Substitutions in a minibinder against a YchJ-like protein

The target is a YchJ-like middle NTF2-like domain-containing protein from Pseudoalteromonas.

Target sequence: MCHCGLPQPFADCCGRFVSRAIDAPDAQSLMRSRYSAFCEQAIDYLCFTCSEKALEQNPREEVAEFAQAAHFVRLHIMDYEPGDALAYVEFKAFYIIADTLHCIHERSQFIQQHHQWKYDSGQLFEAADVKLRRNDPCPCLSGNKFKKCCMS

Starting binder sequence: QFKEFVKSLAYSFFGGNMSPERKLKVVMQIYLQRLQKQEEKEGDDEEIKEKIKKIRKLIDRFENGKINYDQAKAAALKL

In silico complex, binder last:
């Protein structure tokens, strides 16, 4: 299963885009591939898939630091508004830092530049953090306890 | 040291602006995580254990509204 939640293995799914073997064909595929790139710490891909505006707001070093610190556990796509030049994807991405489960709930805007989809900006919604306890079910939904799964 | 981590980081997944309060909480938790990893590698170091206790208490007080952003940031910079 790919990091993004689709049933194909990563190499046959987002890995095709993260390796830059082919371009993501639409904004949803690009968004899924960027999530997978965070999981893989593929920082060059994250920078490559930003518009110039987005890259200025998200310097490479800061993106790398966050990707290294955060343990991503789940992606949920909530809405997709396709388009030819402009598209939106709304999602929740869940990640762990220390013993806290964070949720990024964002409606992201994507644009095409030179026939390639790029992340351009996003509207961040409020989301509650959840304190994780060792014996809680793991938020990755593996069926294991947190201490025997994503805590380690 | 926390001062070396104090720079704002981009914590929107893809560019949304996180509030200063949310960014500060995330940065403090990243610092806590780094201290915990350092403790695991270096064994029982009382200085590291004390820093972990201080940063955990600071995060708790900030999350529960017992101190505000300016107070939390000032306290964190002393770690």

All structures and effects on binding described here are computed predictions, not measurements.

1. The first trial changes binder phenylalanine 13 to leucine and arginine 22 to asparagine, giving what is probably a worse binder. Phe13 lies in a loop against a hydrophobic group of target residues that includes Phe38, Phe72 and Phe91, whereas leucine meets Phe66, Tyr95 and Ile104. Arg22, in the binder's second helix, hydrogen-bonds to the backbone of target Cys103 and Phe125, and the shorter asparagine finds no lasting partner. Either change could be responsible, and the starting sequence remains the working design.

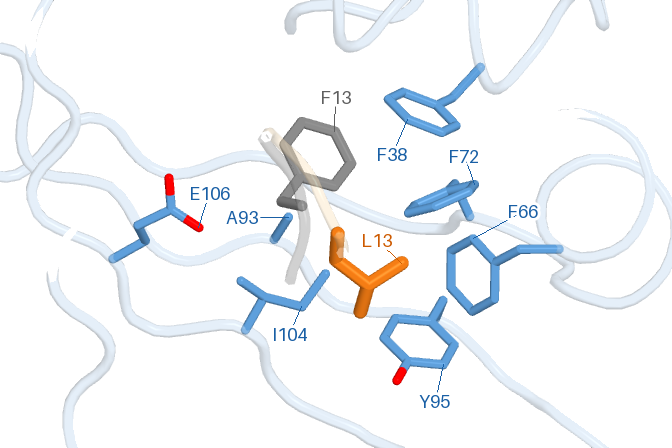
Phenylalanine 13 to leucine, with the old side chain gray, the new one orange and target residues, including Phe38, Phe66, Phe72, Tyr95 and Ile104, blue. Each close-up shows one of several predicted models, with close polar atoms joined by dashes; the description keeps to bonds found in a majority of the models.

2. With alanine 10 changed to lysine, the binder is predicted to bind better. Ala10, in the first helix, makes a backbone hydrogen bond to target Glu62, while lysine only grazes target Gln57. The benefit may come from a shift in the adjoining loop: binder Ser12 gains a backbone-to-backbone hydrogen bond with target Gln57, Tyr11 moves from target Phe66 to Pro59, and Phe13 leaves target Phe38 and Phe72. Lys10 enters the working design.

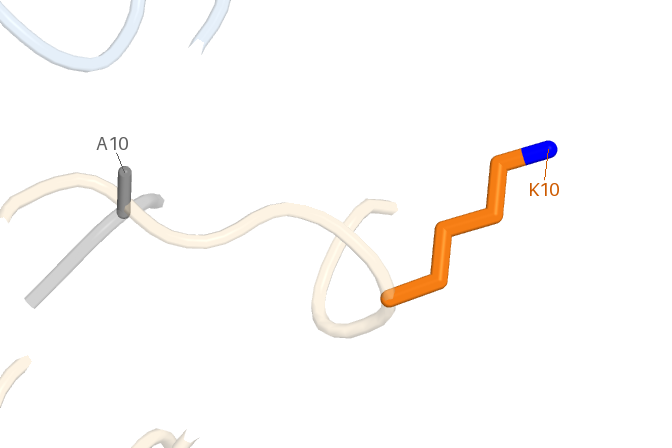
Alanine 10 to lysine, with the old binder laid onto the new pose and no target residue near enough to draw.

3. The binder is changed from serine 12 to aspartate and from glutamine 33 to lysine. A large impairment of binding is predicted. Ser12 holds the loop to target Gln57, and Gln33, in the second helix, hydrogen-bonds to the backbone of target Ala69 and Ala98. The variant cannot be placed reliably on the target, so its contacts offer no explanation, and both substitutions are dropped.

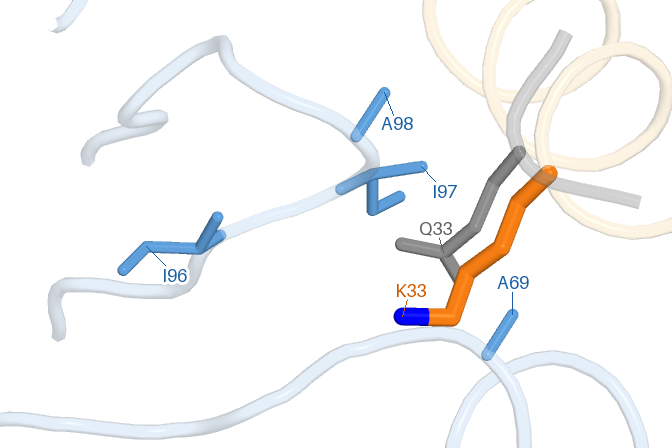
Glutamine 33 to lysine, with target Ala69, Ile96, Ile97 and Ala98.

4. After glycine 15 to alanine and arginine 56 to lysine, predicted affinity is greatly reduced. The loop's Gly15 makes a backbone hydrogen bond to target Asn58; alanine instead rests against target Tyr119, and binder Ser12 loses its bond to target Gln57. In the third helix, lysine fails to keep the salt bridge from Arg56 to target Asp99. It has the same charge but less reach, which may matter, although the loop change could equally be the cause. Neither is kept.

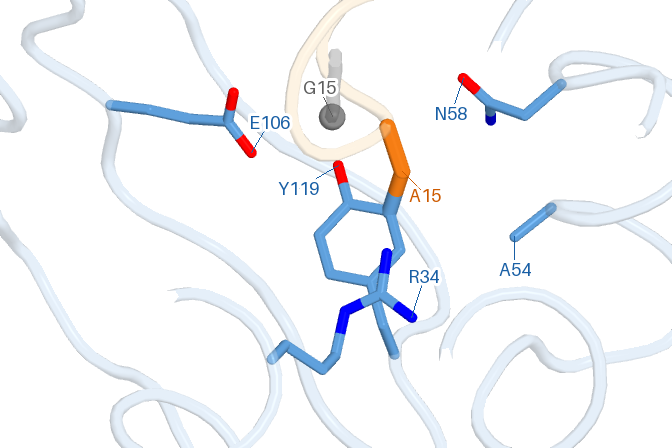
Glycine 15 to alanine, with target Asn58, Glu106 and Tyr119.

5. In the variant with glycine 16 to alanine and lysine 25 to methionine, modelled recognition of the target is far poorer than in the working design. The loop's Gly16 bonds through its backbone to target Glu106 and Tyr119. Alanine keeps the Tyr119 bond and adds contact with target Glu106, Gly122 and Leu124, but binder Tyr11 and Ser12 let go of target Pro59 and Gln57. Both residues at position 25, in the second helix, merely brush target Asp129, though methionine removes a favorable charge nearby. The pair is discarded.

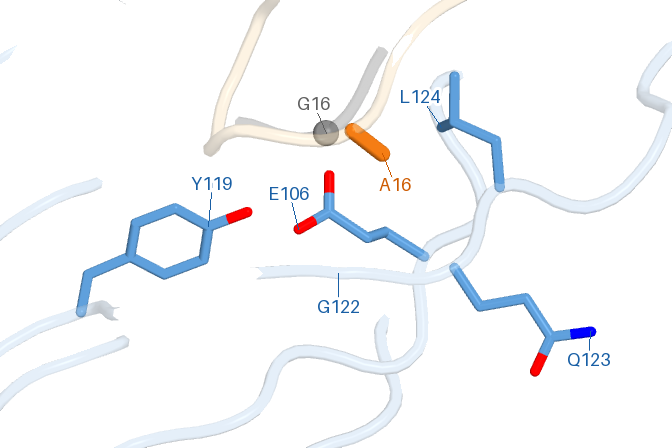
Glycine 16 to alanine, with target Glu106, Tyr119, Gly122 and Leu124.

6. Changing serine 8 to phenylalanine and glycine 16 to alanine probably gives a better binder. Ser8, in the first helix, hardly reaches target Glu62, whereas the ring lies against target Glu62, Glu65 and Phe66. Glutamate has a nonpolar stem that an aromatic ring can cover. Ala16 retains both backbone bonds of the glycine and touches target Glu106 and Gly122. Alanine is evidently tolerable here, so trial 5 may reflect the methionine or that particular combination. Both substitutions join the working design, with the credit undivided.

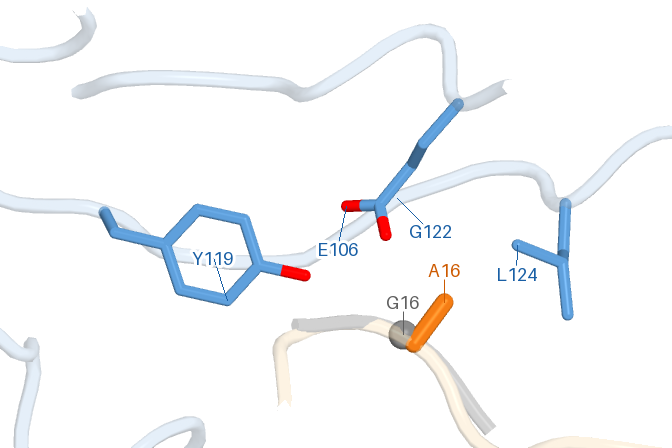
Glycine 16 to alanine, with target Glu106, Tyr119, Gly122 and Leu124.

7. With tyrosine 11 changed to phenylalanine, the binder is expected to bind much worse. Tyr11 sits in the loop against target Pro59 and Glu62. Without its hydroxyl, the ring leaves Pro59 and settles toward target Val63 and Phe66. The bonds from binder Ser12 to target Gln57 and from binder Lys7 to target Glu61 also disappear. The hydroxyl may favor a more exposed ring position that suits the rest of the loop. Tyrosine stays.

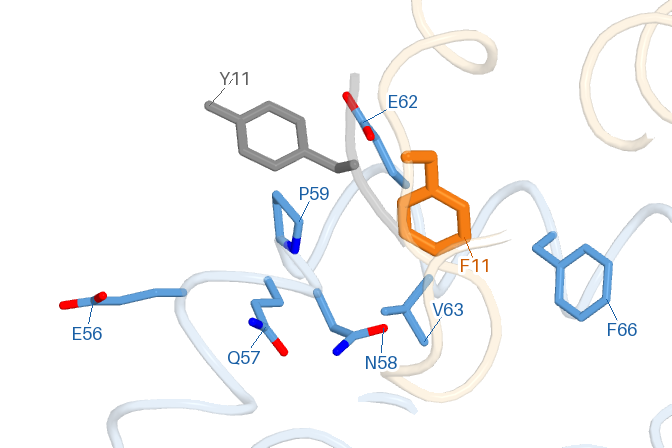
Tyrosine 11 to phenylalanine, with target Pro59, Glu62, Val63 and Phe66.

8. The next substitution is leucine 9 to phenylalanine. The predicted consequence is a large impairment of binding. Neither side chain at this first-helix position has a stable target contact, so the effect appears indirect. Binder Ser12 loses its bond to target Gln57, and Phe14 leaves target Phe66 and Phe72 while gaining Met31. The larger ring perhaps disturbs the binder's own packing. Leucine is retained.

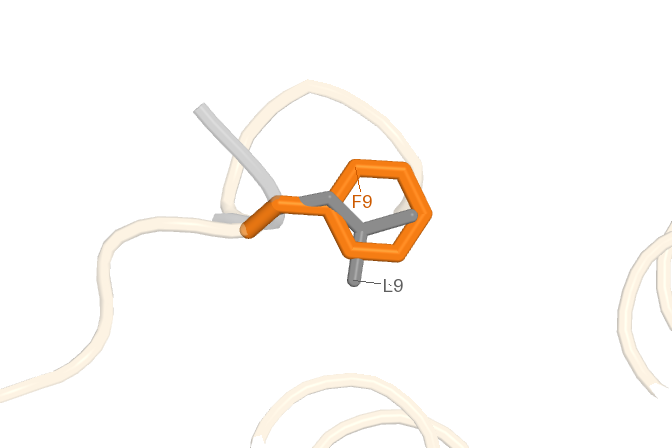
Leucine 9 to phenylalanine, with no target residue near enough to draw.

9. After valine 26 to phenylalanine, computed affinity is sharply reduced. Val26, in the second helix, only skims target Tyr95, Ile97 and His102, and phenylalanine contacts all of them as well as Phe66. However, binder Phe8 loses target Glu62, Tyr11 leaves target Pro59, and the backbone pairing of Ser12 with target Gln57 gives way to a different hydrogen bond. Filling this space seems to displace other parts of the interface, and valine stays.

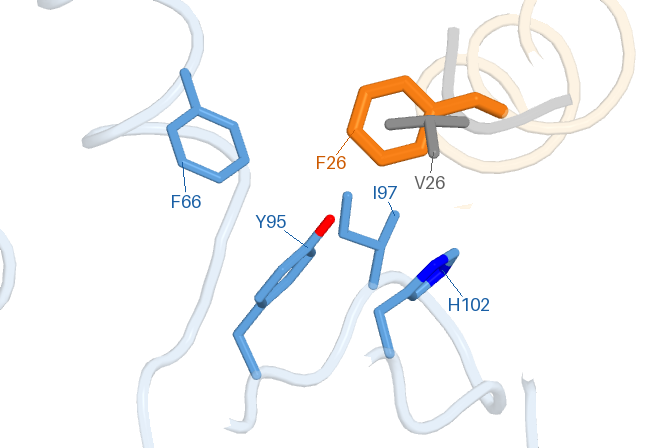
Valine 26 to phenylalanine, with target Phe66, Tyr95, Ile97 and His102.

10. In the variant with serine 12 to threonine and glutamine 29 to histidine, predicted recognition falls far below that of the working design. Threonine still bonds to the backbone of target Gln57, but no longer through its own backbone. Gln29, in the second helix, hydrogen-bonds to target Thr100 and His102; histidine touches both but bonds only to Thr100. Binder Ala16 also loses its backbone bonds. The two effects cannot be separated, and neither substitution is kept.

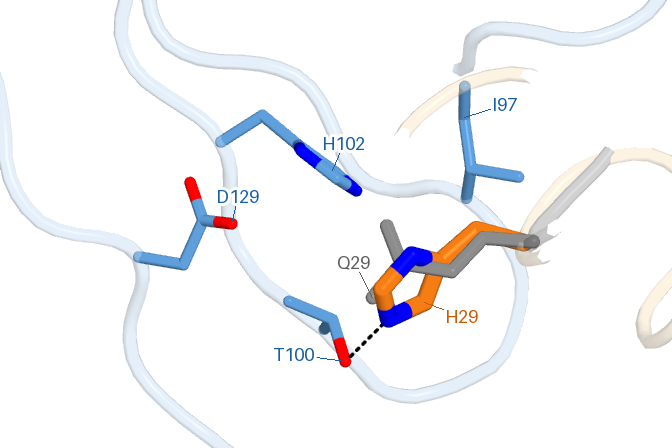
Glutamine 29 to histidine, with target Ile97, Thr100 and His102.

11. Changing isoleucine 30 to phenylalanine and arginine 56 to aspartate probably makes a much worse binder. Ile30, in the second helix, fits against target Ala69 and Ile97, and the ring extends this contact to Phe66. Aspartate gives up the salt bridge to target Asp99, whose charge it shares, and only brushes target Lys131. Binder Ser12 again loses its bond to target Gln57. Crowding, the charge reversal or both may be responsible, and the working design is unchanged.

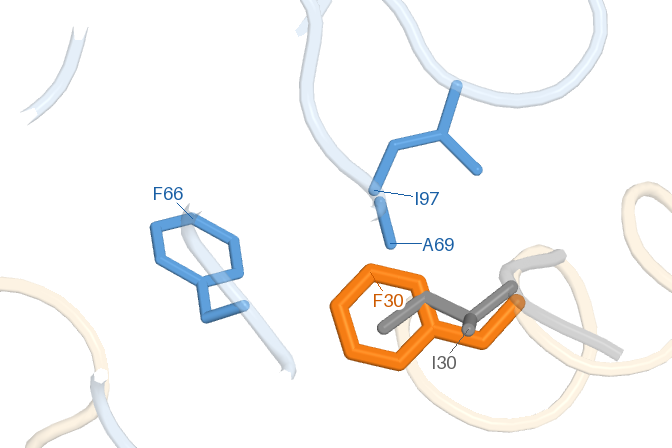
Isoleucine 30 to phenylalanine, with target Phe66, Ala69 and Ile97.

12. With phenylalanine 13 changed to valine, the binder is predicted to bind better. By now Phe13 lies against target Glu62 and Phe66, away from its original partners. Valine keeps these contacts and adds Val63. Binder Tyr11 gains contact with target Gln57 and Ser12 gains a further hydrogen bond to it, although Phe14 withdraws from target Phe38, Phe72 and Phe91. A compact side chain may let the loop sit closer to this helical surface. Val13 is carried forward.

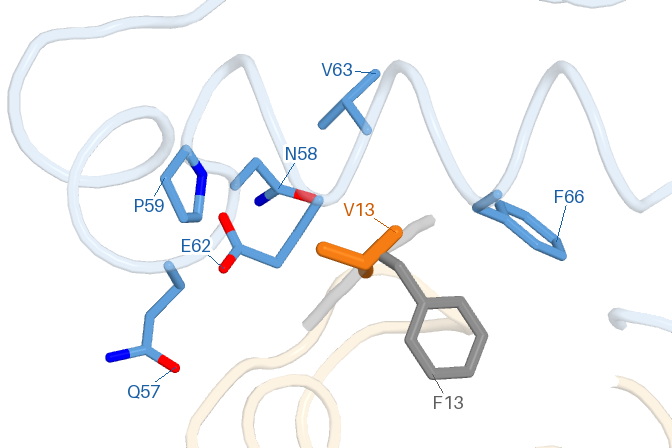
Phenylalanine 13 to valine, with target Gln57, Glu62, Val63 and Phe66.

13. The binder is again changed from tyrosine 11 to phenylalanine, now in the presence of Val13. A severe impairment of binding is predicted. The ring leaves target Gln57 and Pro59 for Phe66, and binder Ser12 loses its hydrogen bonds to Gln57. Binder Phe14 gains hydrophobic contacts, apparently without compensating. The agreement with trial 7 suggests that the hydroxyl helps position the loop, and tyrosine stays.

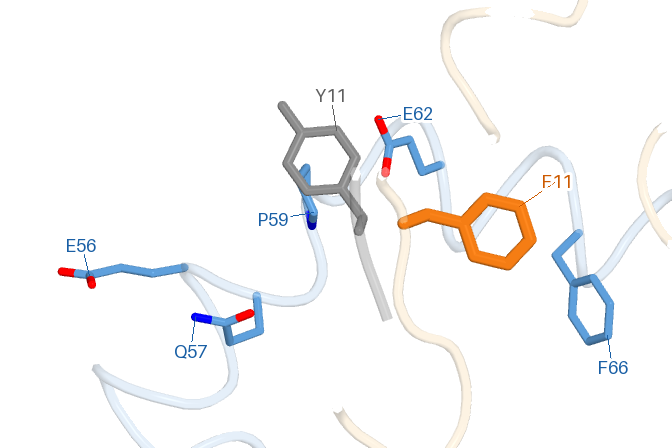
Tyrosine 11 to phenylalanine, with target Gln57, Pro59, Glu62 and Phe66.

14. After glutamine 29 to asparagine, expected affinity is reduced. Asparagine keeps the hydrogen bond to target His102 and touches Ile97, but loses Thr100. The amide is the same and the side chain one carbon shorter, so glutamine's length probably lets it reach both partners. Gln29 remains in the working design.

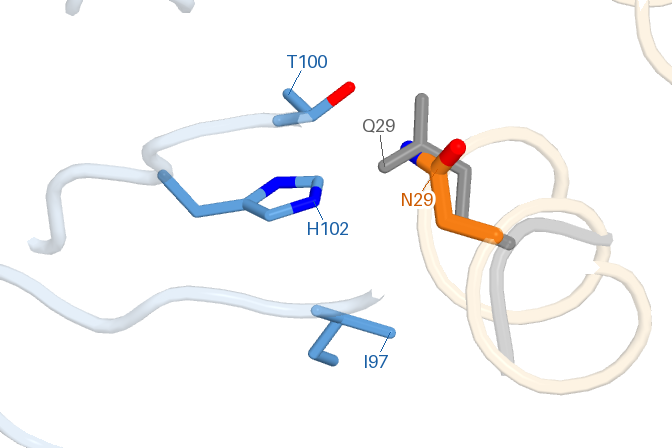
Glutamine 29 to asparagine, with target Ile97, Thr100 and His102.

15. In the variant with methionine 18 to arginine and lysine 66 to glutamate, both in binder loops, modelled recognition is much poorer than in the working design. Arginine rests on target Leu124 just as methionine does, and binder position 66 has no persistent contact in either form. Farther away, binder Lys7 loses its hold on target Glu62 and Glu65. The local contacts do not explain the result, and both substitutions are set aside.

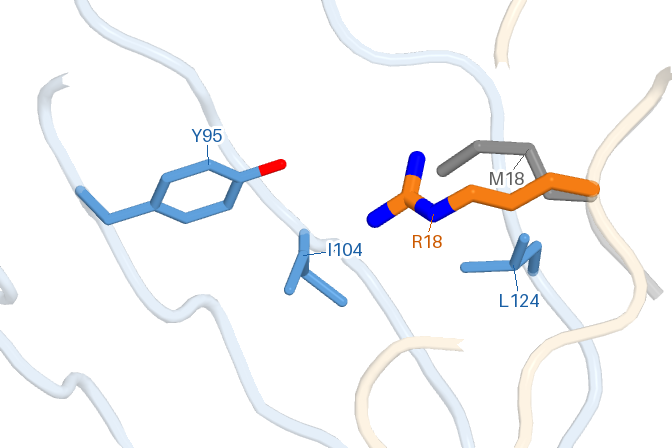
Methionine 18 to arginine, with target Tyr95, Ile104 and Leu124.

16. Changing glutamate 63 to arginine probably yields a far worse binder. Glu63, in the third helix, lies near the like charge of target Asp129. Arginine forms a salt bridge there and a hydrogen bond to target Thr100, but it also approaches the positive target Lys131. Meanwhile binder Lys7 and Phe8 lose contact with target Glu62, and Lys7 its salt bridge to target Glu61. These costs may outweigh the new pairing. Glutamate is kept.

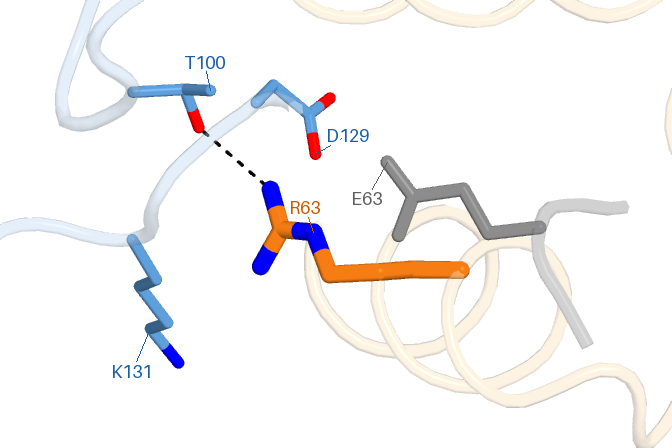
Glutamate 63 to arginine, with target Thr100, Asp129 and Lys131.

17. With lysine 7 changed to valine and arginine 22 to glutamate, the binder is predicted to bind far worse. Lys7, in the first helix, forms salt bridges with target Glu61 and Glu65, which valine cannot do. Glutamate likewise cannot donate the hydrogen bonds that Arg22 gives to the target backbone. No reliable complex emerges, so these explanations rest on the old contacts alone. Neither substitution is adopted.

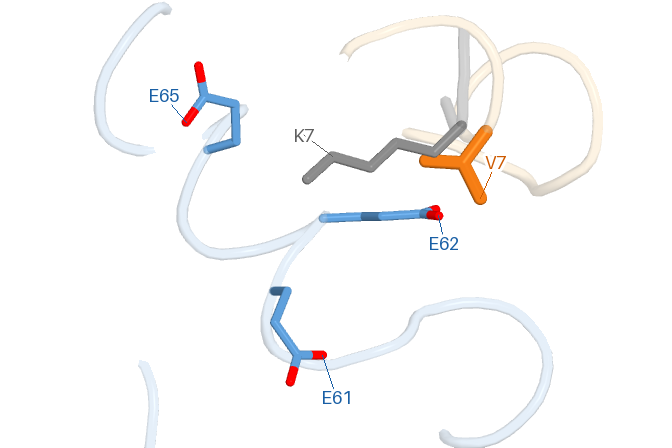
Lysine 7 to valine, with target Glu61, Glu62 and Glu65.

18. The substitution is phenylalanine 8 to tyrosine. The predicted effect on binding is a large impairment. Phe8 covers target Glu62 and Glu65, while tyrosine keeps only Glu65, and binder Ser12 loses its bonds to target Gln57. The added hydroxyl may prevent the ring from seating in the same way. Phenylalanine stays.

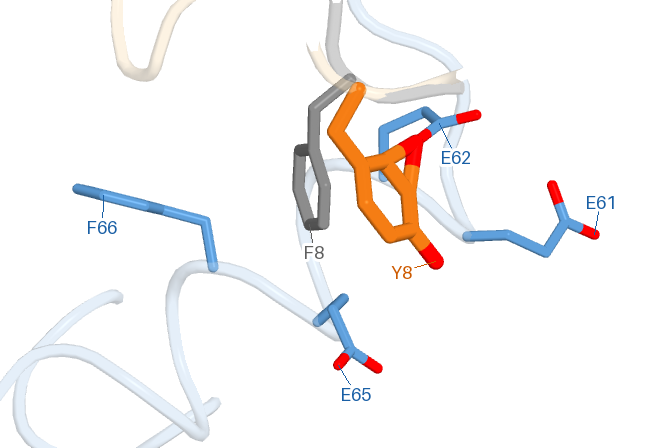
Phenylalanine 8 to tyrosine, with target Glu61, Glu62, Glu65 and Phe66.

19. After phenylalanine 8 to histidine, computed affinity is greatly reduced. The smaller ring scarcely meets target Glu65, and the neighboring binder Lys7 loses both salt bridges. Together with trial 18, this suggests that a nonpolar ring suits the position better than a polar one, despite the acidic surroundings. Phe8 is retained.

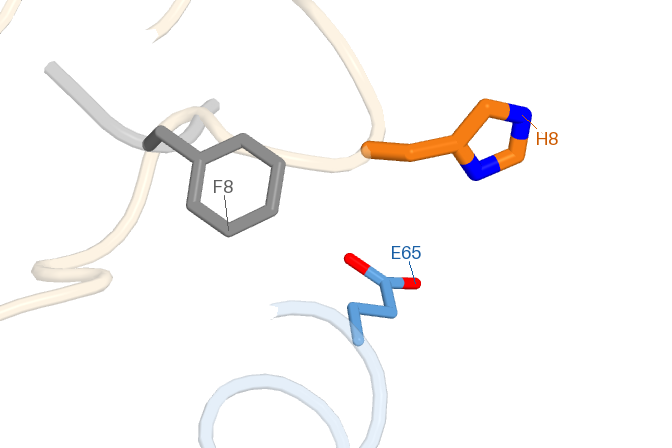
Phenylalanine 8 to histidine, with the old binder laid onto the new pose beside target Glu65.

The best design overall is that of trial 12, which carries serine 8 to phenylalanine, alanine 10 to lysine, phenylalanine 13 to valine and glycine 16 to alanine. It is predicted to bind far better than the starting binder, and its interface is modelled with confidence.

Final binder sequence: QFKEFVKFLKYSVFGANMSPERKLKVVMQIYLQRLQKQEEKEGDDEEIKEKIKKIRKLIDRFENGKINYDQAKAAALKL

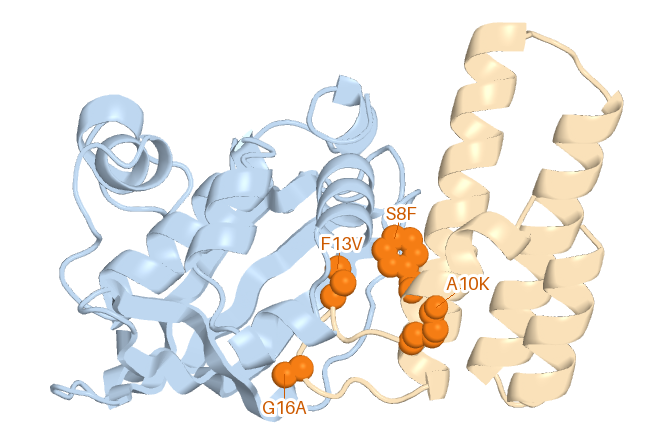
The whole final complex, with the target pale blue, the binder pale orange and the side chains that differ from the start as orange spheres.

Against the target's acidic helix, the predictions favor a nonpolar ring at binder position 8, next to the positive Lys7 that pairs with target Glu61 and Glu65. They also favor lysine at 10, apparently for an indirect effect. In the binder loop they favor tyrosine at 11 and a compact hydrophobic residue at 13, with Ser12 bonded backbone to backbone with target Gln57. That bond is lost in many of the poorer variants.

Along the target's strands and adjoining loops, the favored design uses long hydrogen-bonding side chains at binder positions 22, 29 and 33, a modest hydrophobic one at 30, and Arg56 opposite target Asp99. Of these, only Gln29 is tested alone. The predictions argue against a bulky ring at binder position 9 or 26, a polar ring at 8, removal of the hydroxyl at 11, a shorter amide at 29 and arginine at 63. An added local contact tends not to be favored when it disturbs the binder's first helix and loop.